# Side-chain swaps in a minibinder against UDP-3-O-acyl-N-acetylglucosamine deacetylase

Target sequence: MIKQRTLKRIVQATGVGLHTGKKVTLTLRPAPANTGVIYRRTDLNPPVDFPADAKSVRDTMLCTCLVNEHDVRISTVEHLNAALAGLGIDNIVIEVNAPEIPIMDGSAAPFVYLLLDAGYRRVELRQEICSH

Starting minibinder, 78 residues: DDNYVRQQLAYAEALIEIGESKLSPERRRVFLKRLKKFLKVLRKLIKKIKKAGNKEFYNEGRRQFKELKAIQKRLLRQ

Co-folded model of the target and the binder:
């Protein structure tokens, strides 16, 4: 049976925001089965979550962003999304203390190395017995 | 559509980096399965990009396809 995957451990990295030019801290957290890929802006109070799905994606001149139903945004998600998809990581919470993912070297490479270094593991779906 | 092309080219670049990394036998098998599927998508995408006249996307997609084919060949020999 095919099982979902998440990270083995929490990992953290820092980089520069493309749009702000400021230091951004990125924290990648393991997550249970059926979480999916969730981006979280921790610079907001309360923090804001963005599920990474097609309806949330917006194109800009320079990058891809996710937008929630309140028009709150997180930018520069395309390279991390690509790395996650390439490695087949299904469940993860991606925390960032800024309105953007750090640009790093402008490619998916730093994220691929970060994810491979963290390692990933399979997670089982919880079986719930439904009463009738 | 430019968003779709950008995402696919970002994915191609991610696959190049994964293919250049040290992969366990299990990870290599999973990667090759994904690479095979994606090469079909990328070939079709490159044709669409050429028709649209976007030279920058076309040149990048062509480079990535060549690199991914070389990676595929190398990993299948292992």
């Amino acid at each position: 049976m095919i099982k979902q995957r998440t990270l083995k451990r929490i990992v953290q990295a820092t980089g520069v925001g493309l749009h702000t030019g400021k230091k951004v801290t990125l924290t990648l957290r393991p997550a249970p089965a059926n979480t999916g890929v969730i981006y979280r802006r921790t610079d907001l109070n309360p923090p804001v979550d963005f599920p990474a799905d097609a309806k949330s994606v917006r194109d800009t001149m320079l990058c891809t962003c996710l937008v929630n139903e309140h028009d709150v945004r997180i930018s520069t998600v395309e390279h991390l999304n690509a790395a996650l998809a390439g490695l087949g990581i299904d469940n993860i919470v991606i925390e960032v203390n800024a309105p953007e993912i750090p640009i790093m070297d402008g490619s998916a490479a730093p994220f691929v190395y970060l994810l491979l270094d963290a390692g990933y593991r399979r997670v089982e779906l919880r079986q719930e017995i439904c009463s009738h | 559509d430019d968003n779709y092309v950008r995402q696919q080219l970002a994915y191609a670049e991610a696959l190049i980096e994964i293919g250049e990394s040290k992969l366990s036998p299990e990870r290599r098998r999973v990667f090759l399965k994904r690479l095979k599927k994606f090469l079909k998508v990328l070939r079709k995408l490159i044709k669409k990009i050429k028709k649209a006249g976007n030279k920058e996307f076309y040149n990048e997609g062509r480079r990535q396809f060549k690199e991914l084919k070389a990676i595929q060949k190398r990993l299948l020999r292992q």

The target was UDP-3-O-acyl-N-acetylglucosamine deacetylase from Pseudomonadota, an enzyme of lipid A biosynthesis. The site was mostly helical, with E78, H79, A82, A83, A85, G86 and L87 in one stretch and A108, A109, V112, Y113 and L116 in another. Strands supplied R5, Y120 and R122, and loops added T64 and G88. All structures and outcomes described here were computed, so they are plausible predictions that no measurement has confirmed.

Each round made one swap in the template, meaning the best design up to that point.

## Round 1: R to Q at position 27

R27, in the binder's second helix, lay against target Y120 and formed a hydrogen bond with it. The glutamine variant ranked better and became the template.

Q27 still rested on Y120, without the hydrogen bond. Binder L23 now reached target L116, binder E26 paired with target R5, and binder R34 bonded to the backbone of target A85, while binder E17 left target V112. The shorter, neutral side chain may have let its neighbours settle against the target.

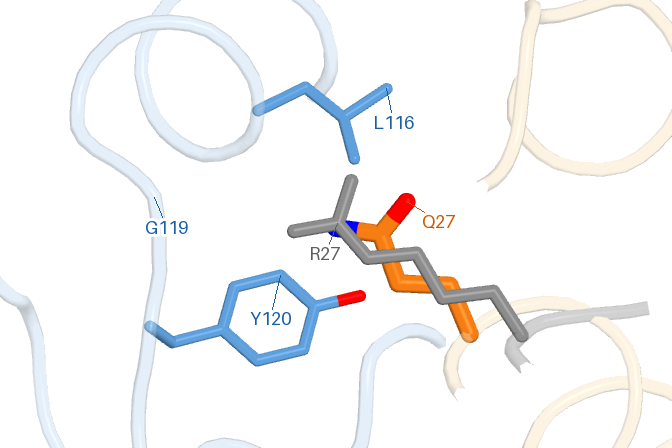
R to Q at position 27 near target L116 and Y120, with the old side chain gray, the new one orange and target residues blue. In every panel, a dashed line is a polar contact in that particular model; the description keeps to bonds found in a majority of the models.

## Round 2: A to I at position 10

In the binder's first helix, A10 only grazed target A82. The predicted effect of isoleucine was large and positive, and the swap was carried forward.

I10 packed against target E78 and H79, and binder Q7 gained a hydrogen bond to target T64. The larger, branched side chain probably filled space that alanine's methyl group had left open.

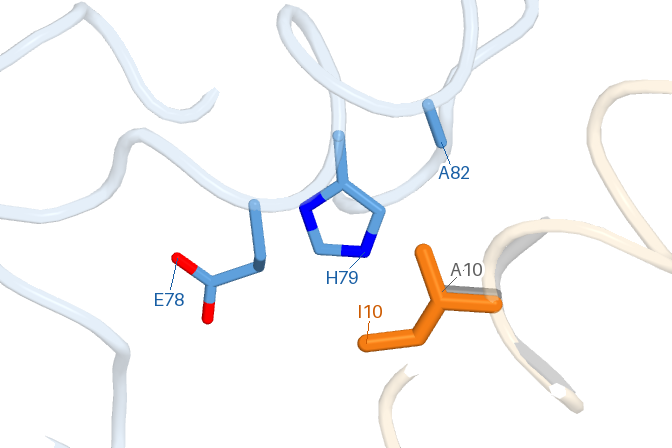
A to I at position 10, with target E78, H79 and A82.

## Round 3: N to H at position 3

Binder N3, early in the first helix, touched target D59. Histidine ranked about the same, so the template stood.

H3 met the same aspartate, which suggested that an amide and an imidazole ring served about equally well there.

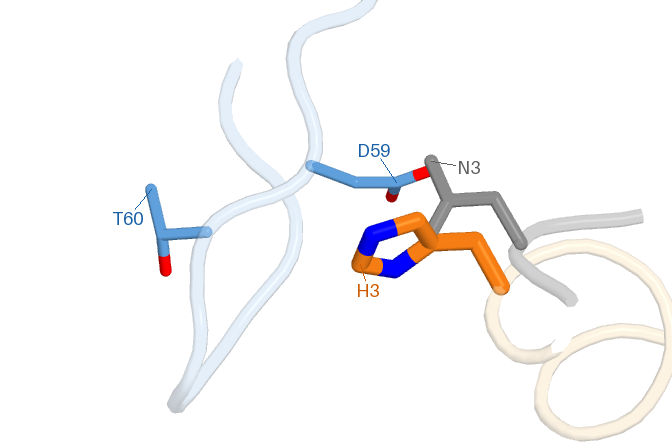
N to H at position 3, beside target D59 and T60.

## Round 4: Y to I at position 11

Y11 of the binder's first helix covered target A82, A85 and G86. The isoleucine variant was inferior by the score, and tyrosine stayed.

I11 reached both alanines but missed G86. Binder Q7 lost its hydrogen bond to target T64, although binder N3 gained one to target D59. A broad ring likely covered these small target residues more fully than isoleucine could.

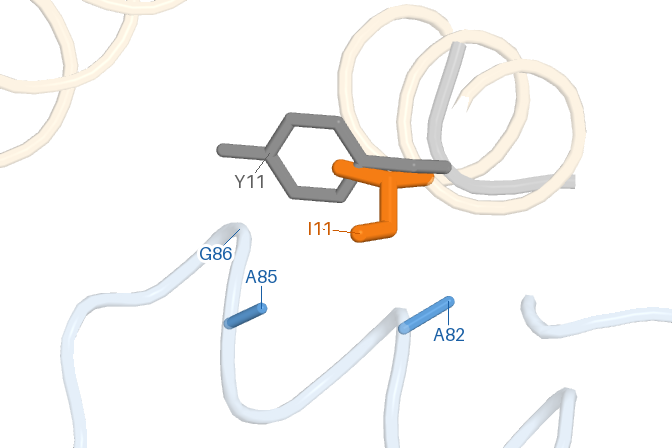
Y to I at position 11, facing target A82, A85 and G86.

## Round 5: I to F at position 10

The template's I10 sat against target E78 and H79. With phenylalanine there, the design ranked far worse and was set aside.

F10 touched the same two residues, so the contacts did not explain the drop. A rigid aromatic ring may have fitted this space less well than a branched aliphatic chain.

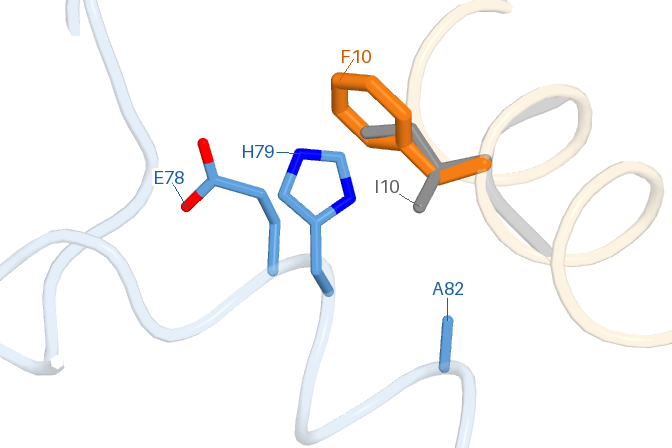
I to F at position 10, with target E78, H79 and A82.

## Round 6: I to V at position 18

Binder I18, in the first helix, spanned target G86, L87 and V112. Valine had a strongly negative predicted effect and was not kept.

The binder shifted, placing V18 against target A109, V112 and Y113. Binder Q7 and I10 picked up target A82, and binder A14 met target A108, but the links from binder N3, Q7 and I10 to target D59, T64 and E78, respectively, disappeared. Isoleucine's extra carbon apparently helped hold the whole helix in position.

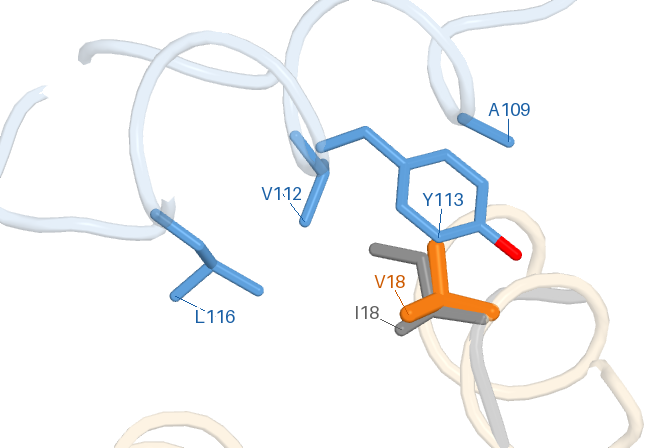
I to V at position 18, with target A109, V112, Y113 and L116 and the old binder laid onto the new pose.

## Round 7: I to H at position 18

Histidine next replaced binder I18 at its contact with target G86, L87 and V112. This variant was far inferior by the score, and the template kept isoleucine.

The binder could not be placed reliably, so no contacts could be assigned to H18. A polar ring was probably a poor match for this largely nonpolar patch.

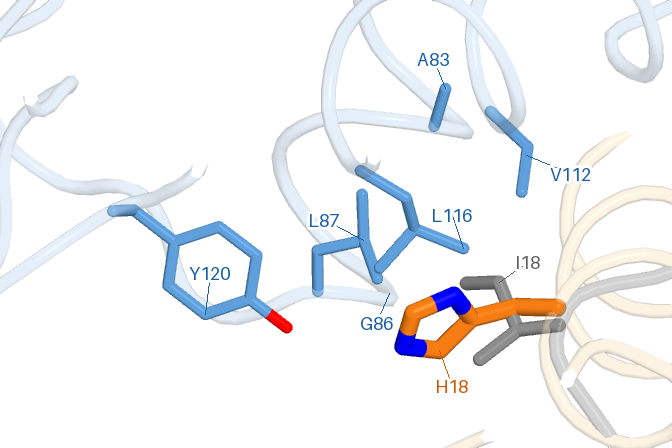
I to H at position 18, with the variant laid onto the earlier pose near target G86, L87 and V112.

## Round 8: V to D at position 30

V30, in the binder's second helix, leaned on target R5. Aspartate was superior by the score and entered the template.

D30 formed a salt bridge with R5, while binder R34 lost its hydrogen bond to the backbone of target A85. Giving the arginine an oppositely charged partner seemed to outweigh that loss.

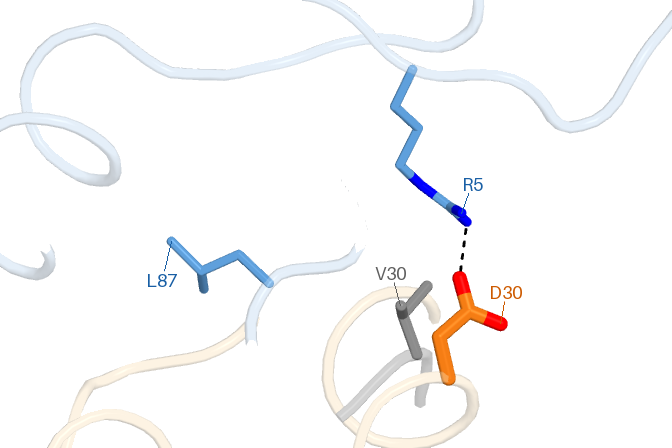
V to D at position 30, beside target R5 and L87.

## Round 9: I to G at position 18

This swap removed the side chain with which binder I18 contacted target G86, L87 and V112. The result ranked far worse, leaving the template unchanged.

G18 made only glancing contact with V112. Glycine presumably left a gap in the interface, and its flexibility may also have loosened the helix.

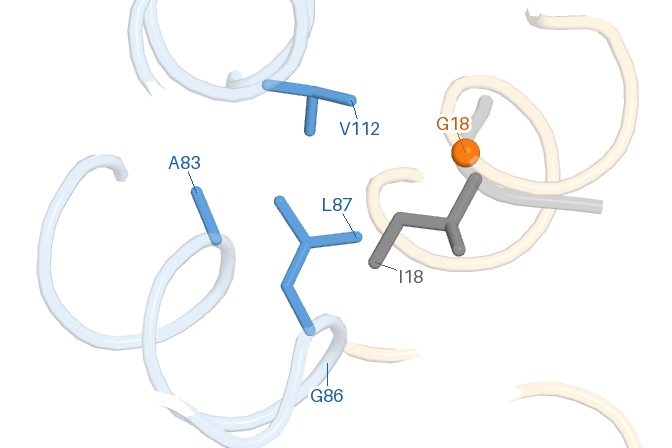
I to G at position 18, with target A83, G86, L87 and V112.

## Round 10: Q to M at position 27

Binder Q27 rested on target Y120. The predicted effect of methionine was large and negative, so glutamine remained.

M27 lost Y120 and merely brushed target Y113. Taken with the arginine result, this suggested that a neutral, polar side chain suited the spot better than a long charged one or a nonpolar one.

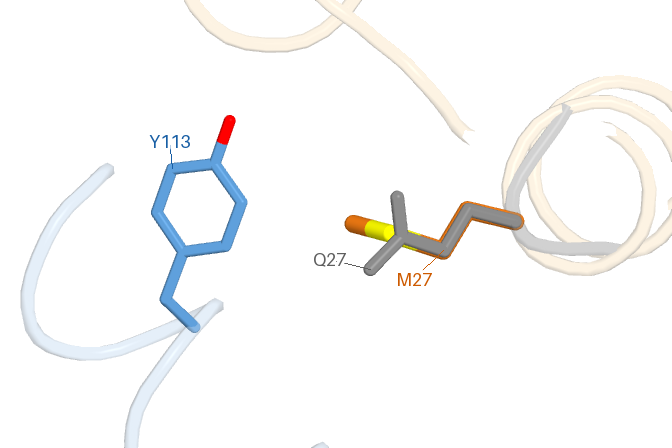
Q to M at position 27 near target Y113, with the old binder laid onto the new pose.

## Round 11: E to N at position 17

E17, on the binder's first helix, touched target A109. Asparagine left the ranking essentially level and was not adopted.

N17 kept that contact, so neither glutamate's charge nor its extra length appeared important.

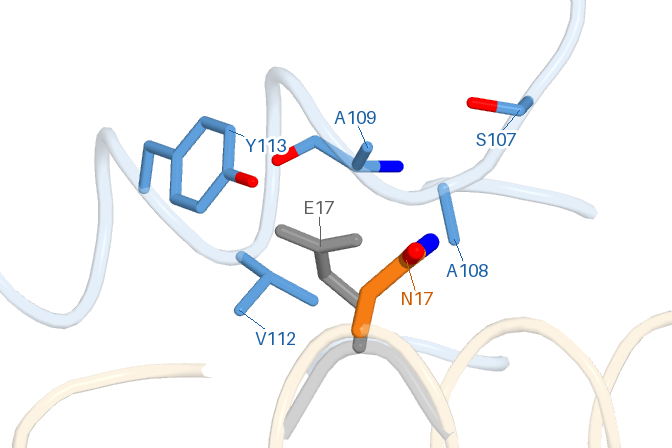
E to N at position 17, near target A108, A109, V112 and Y113.

## Round 12: R to L at position 34

Binder R34, in the second helix, lay across target G86 and L87, close to the like charge of target R5. Leucine ranked worse, and arginine was retained.

L34 touched only G86. Losing the reach to L87 may have cost more than was gained by removing the repulsion.

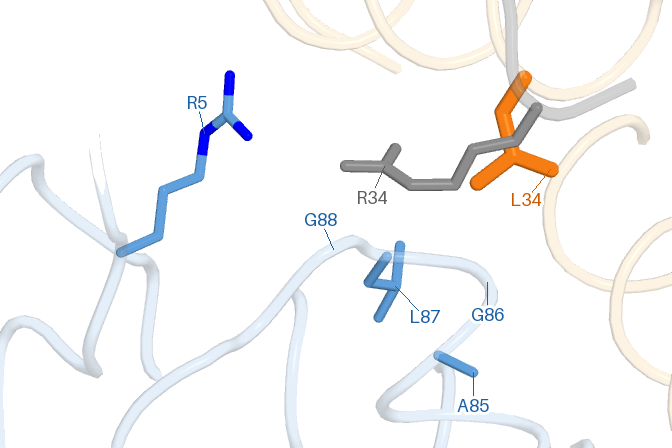
R to L at position 34, with target R5, G86 and L87.

## Round 13: I to H at position 10

Histidine took the place of binder I10, which had packed against target E78 and H79. The predicted effect was negative, and the swap was dropped.

H10 kept E78 but lost H79, and the salt bridge from binder R6 to target E78 also went. As with phenylalanine, a flat ring seemed a poorer shape here than isoleucine.

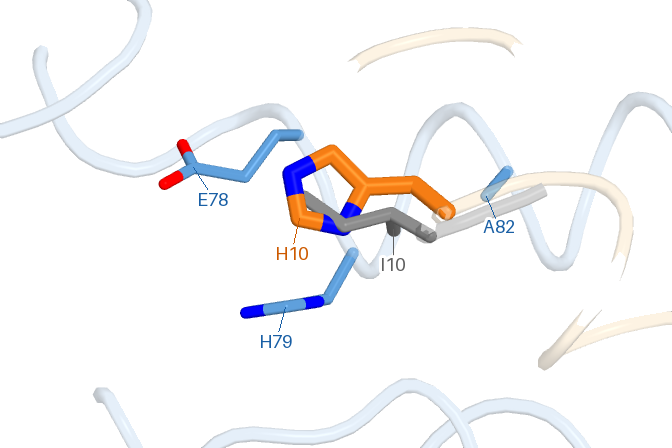
I to H at position 10, with target E78, H79 and A82.

## Round 14: D to Y at position 30

The template's D30 held a salt bridge with target R5. Tyrosine proved inferior by the score, so aspartate stayed.

Y30 lay against target R5 and G88. Binder R34 also reached G88, regained its bond to the backbone of target A85 and no longer sat close to R5. These gains apparently did not make up for the charge pair, which valine had also lacked.

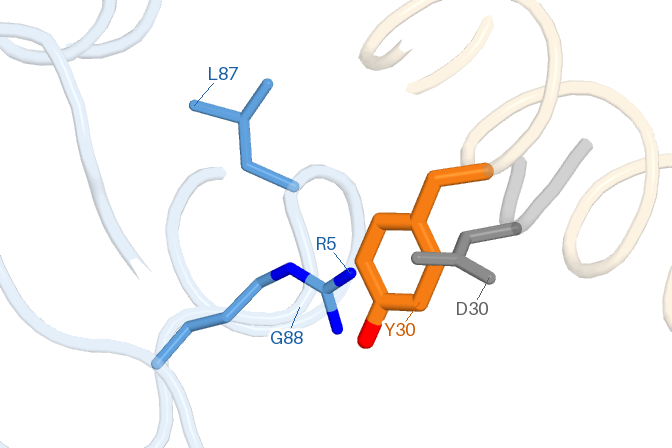
D to Y at position 30, beside target R5, L87 and G88.

## Round 15: N to R at position 3

In the current template, binder N3 had no consistent contact with the target. The predicted effect of arginine was about neutral, and the template did not change.

R3 packed against target D59 and formed a salt bridge with it. A charge pair so near the binder's end may have been too exposed to water to add much.

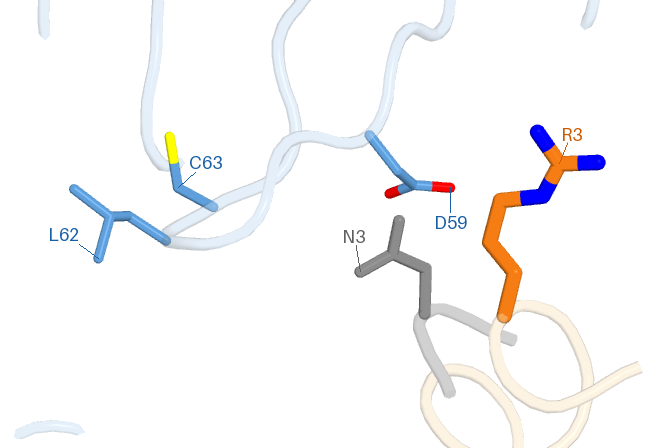
N to R at position 3, near target D59, L62 and C63.

## Round 16: E to L at position 26

Binder E26, in the second helix, made salt bridges with target R5 and R122. The leucine variant was comparable by the score, and glutamate was left in place.

L26 had no lasting target contact, so the contacts alone did not account for the tie. Binder D30 may already have given R5 an adequate partner.

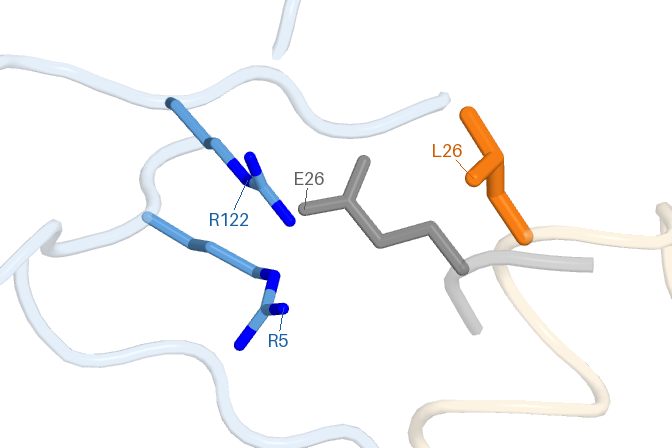
E to L at position 26, with target R5 and R122.

## The resulting design

The best design overall: DDNYVRQQLIYAEALIEIGESKLSPEQRRDFLKRLKKFLKVLRKLIKKIKKAGNKEFYNEGRRQFKELKAIQKRLLRQ

It combined R to Q at position 27, A to I at position 10 and V to D at position 30. It ranked far better than the start, and its interface was predicted with confidence.

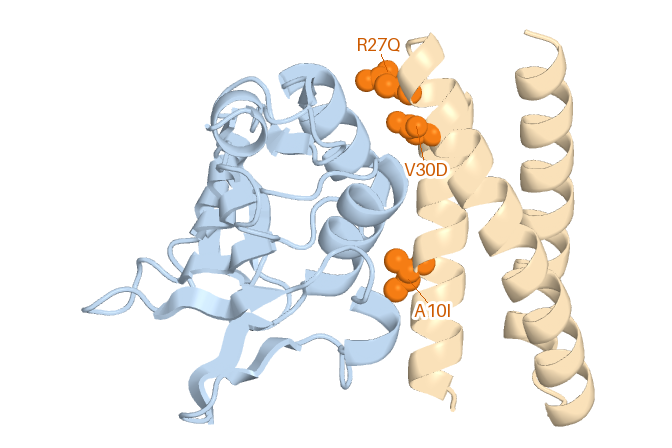
The whole final complex, with the target pale blue, the binder pale orange and side chains that differ from the start as orange spheres.

## What this target wants from a binder

On the binder's first helix, the predictions favored closely fitted packing: isoleucine at 10 against target E78 and H79, tyrosine at 11 over target A82, A85 and G86, and isoleucine at 18 across target G86, L87 and V112. On the second helix, they favored neutral, polar glutamine at 27 beside target Y120, acidic aspartate at 30 facing target R5, and a long arginine at 34 reaching target L87. Binder positions 3, 17 and 26 tolerated the swaps tried, even when salt bridges came or went.

The predictions argued most strongly against valine, glycine or histidine at binder position 18, alanine or phenylalanine at 10, and methionine at 27. They also disfavored histidine at 10, isoleucine at 11, arginine at 27, valine or tyrosine at 30, and leucine at 34.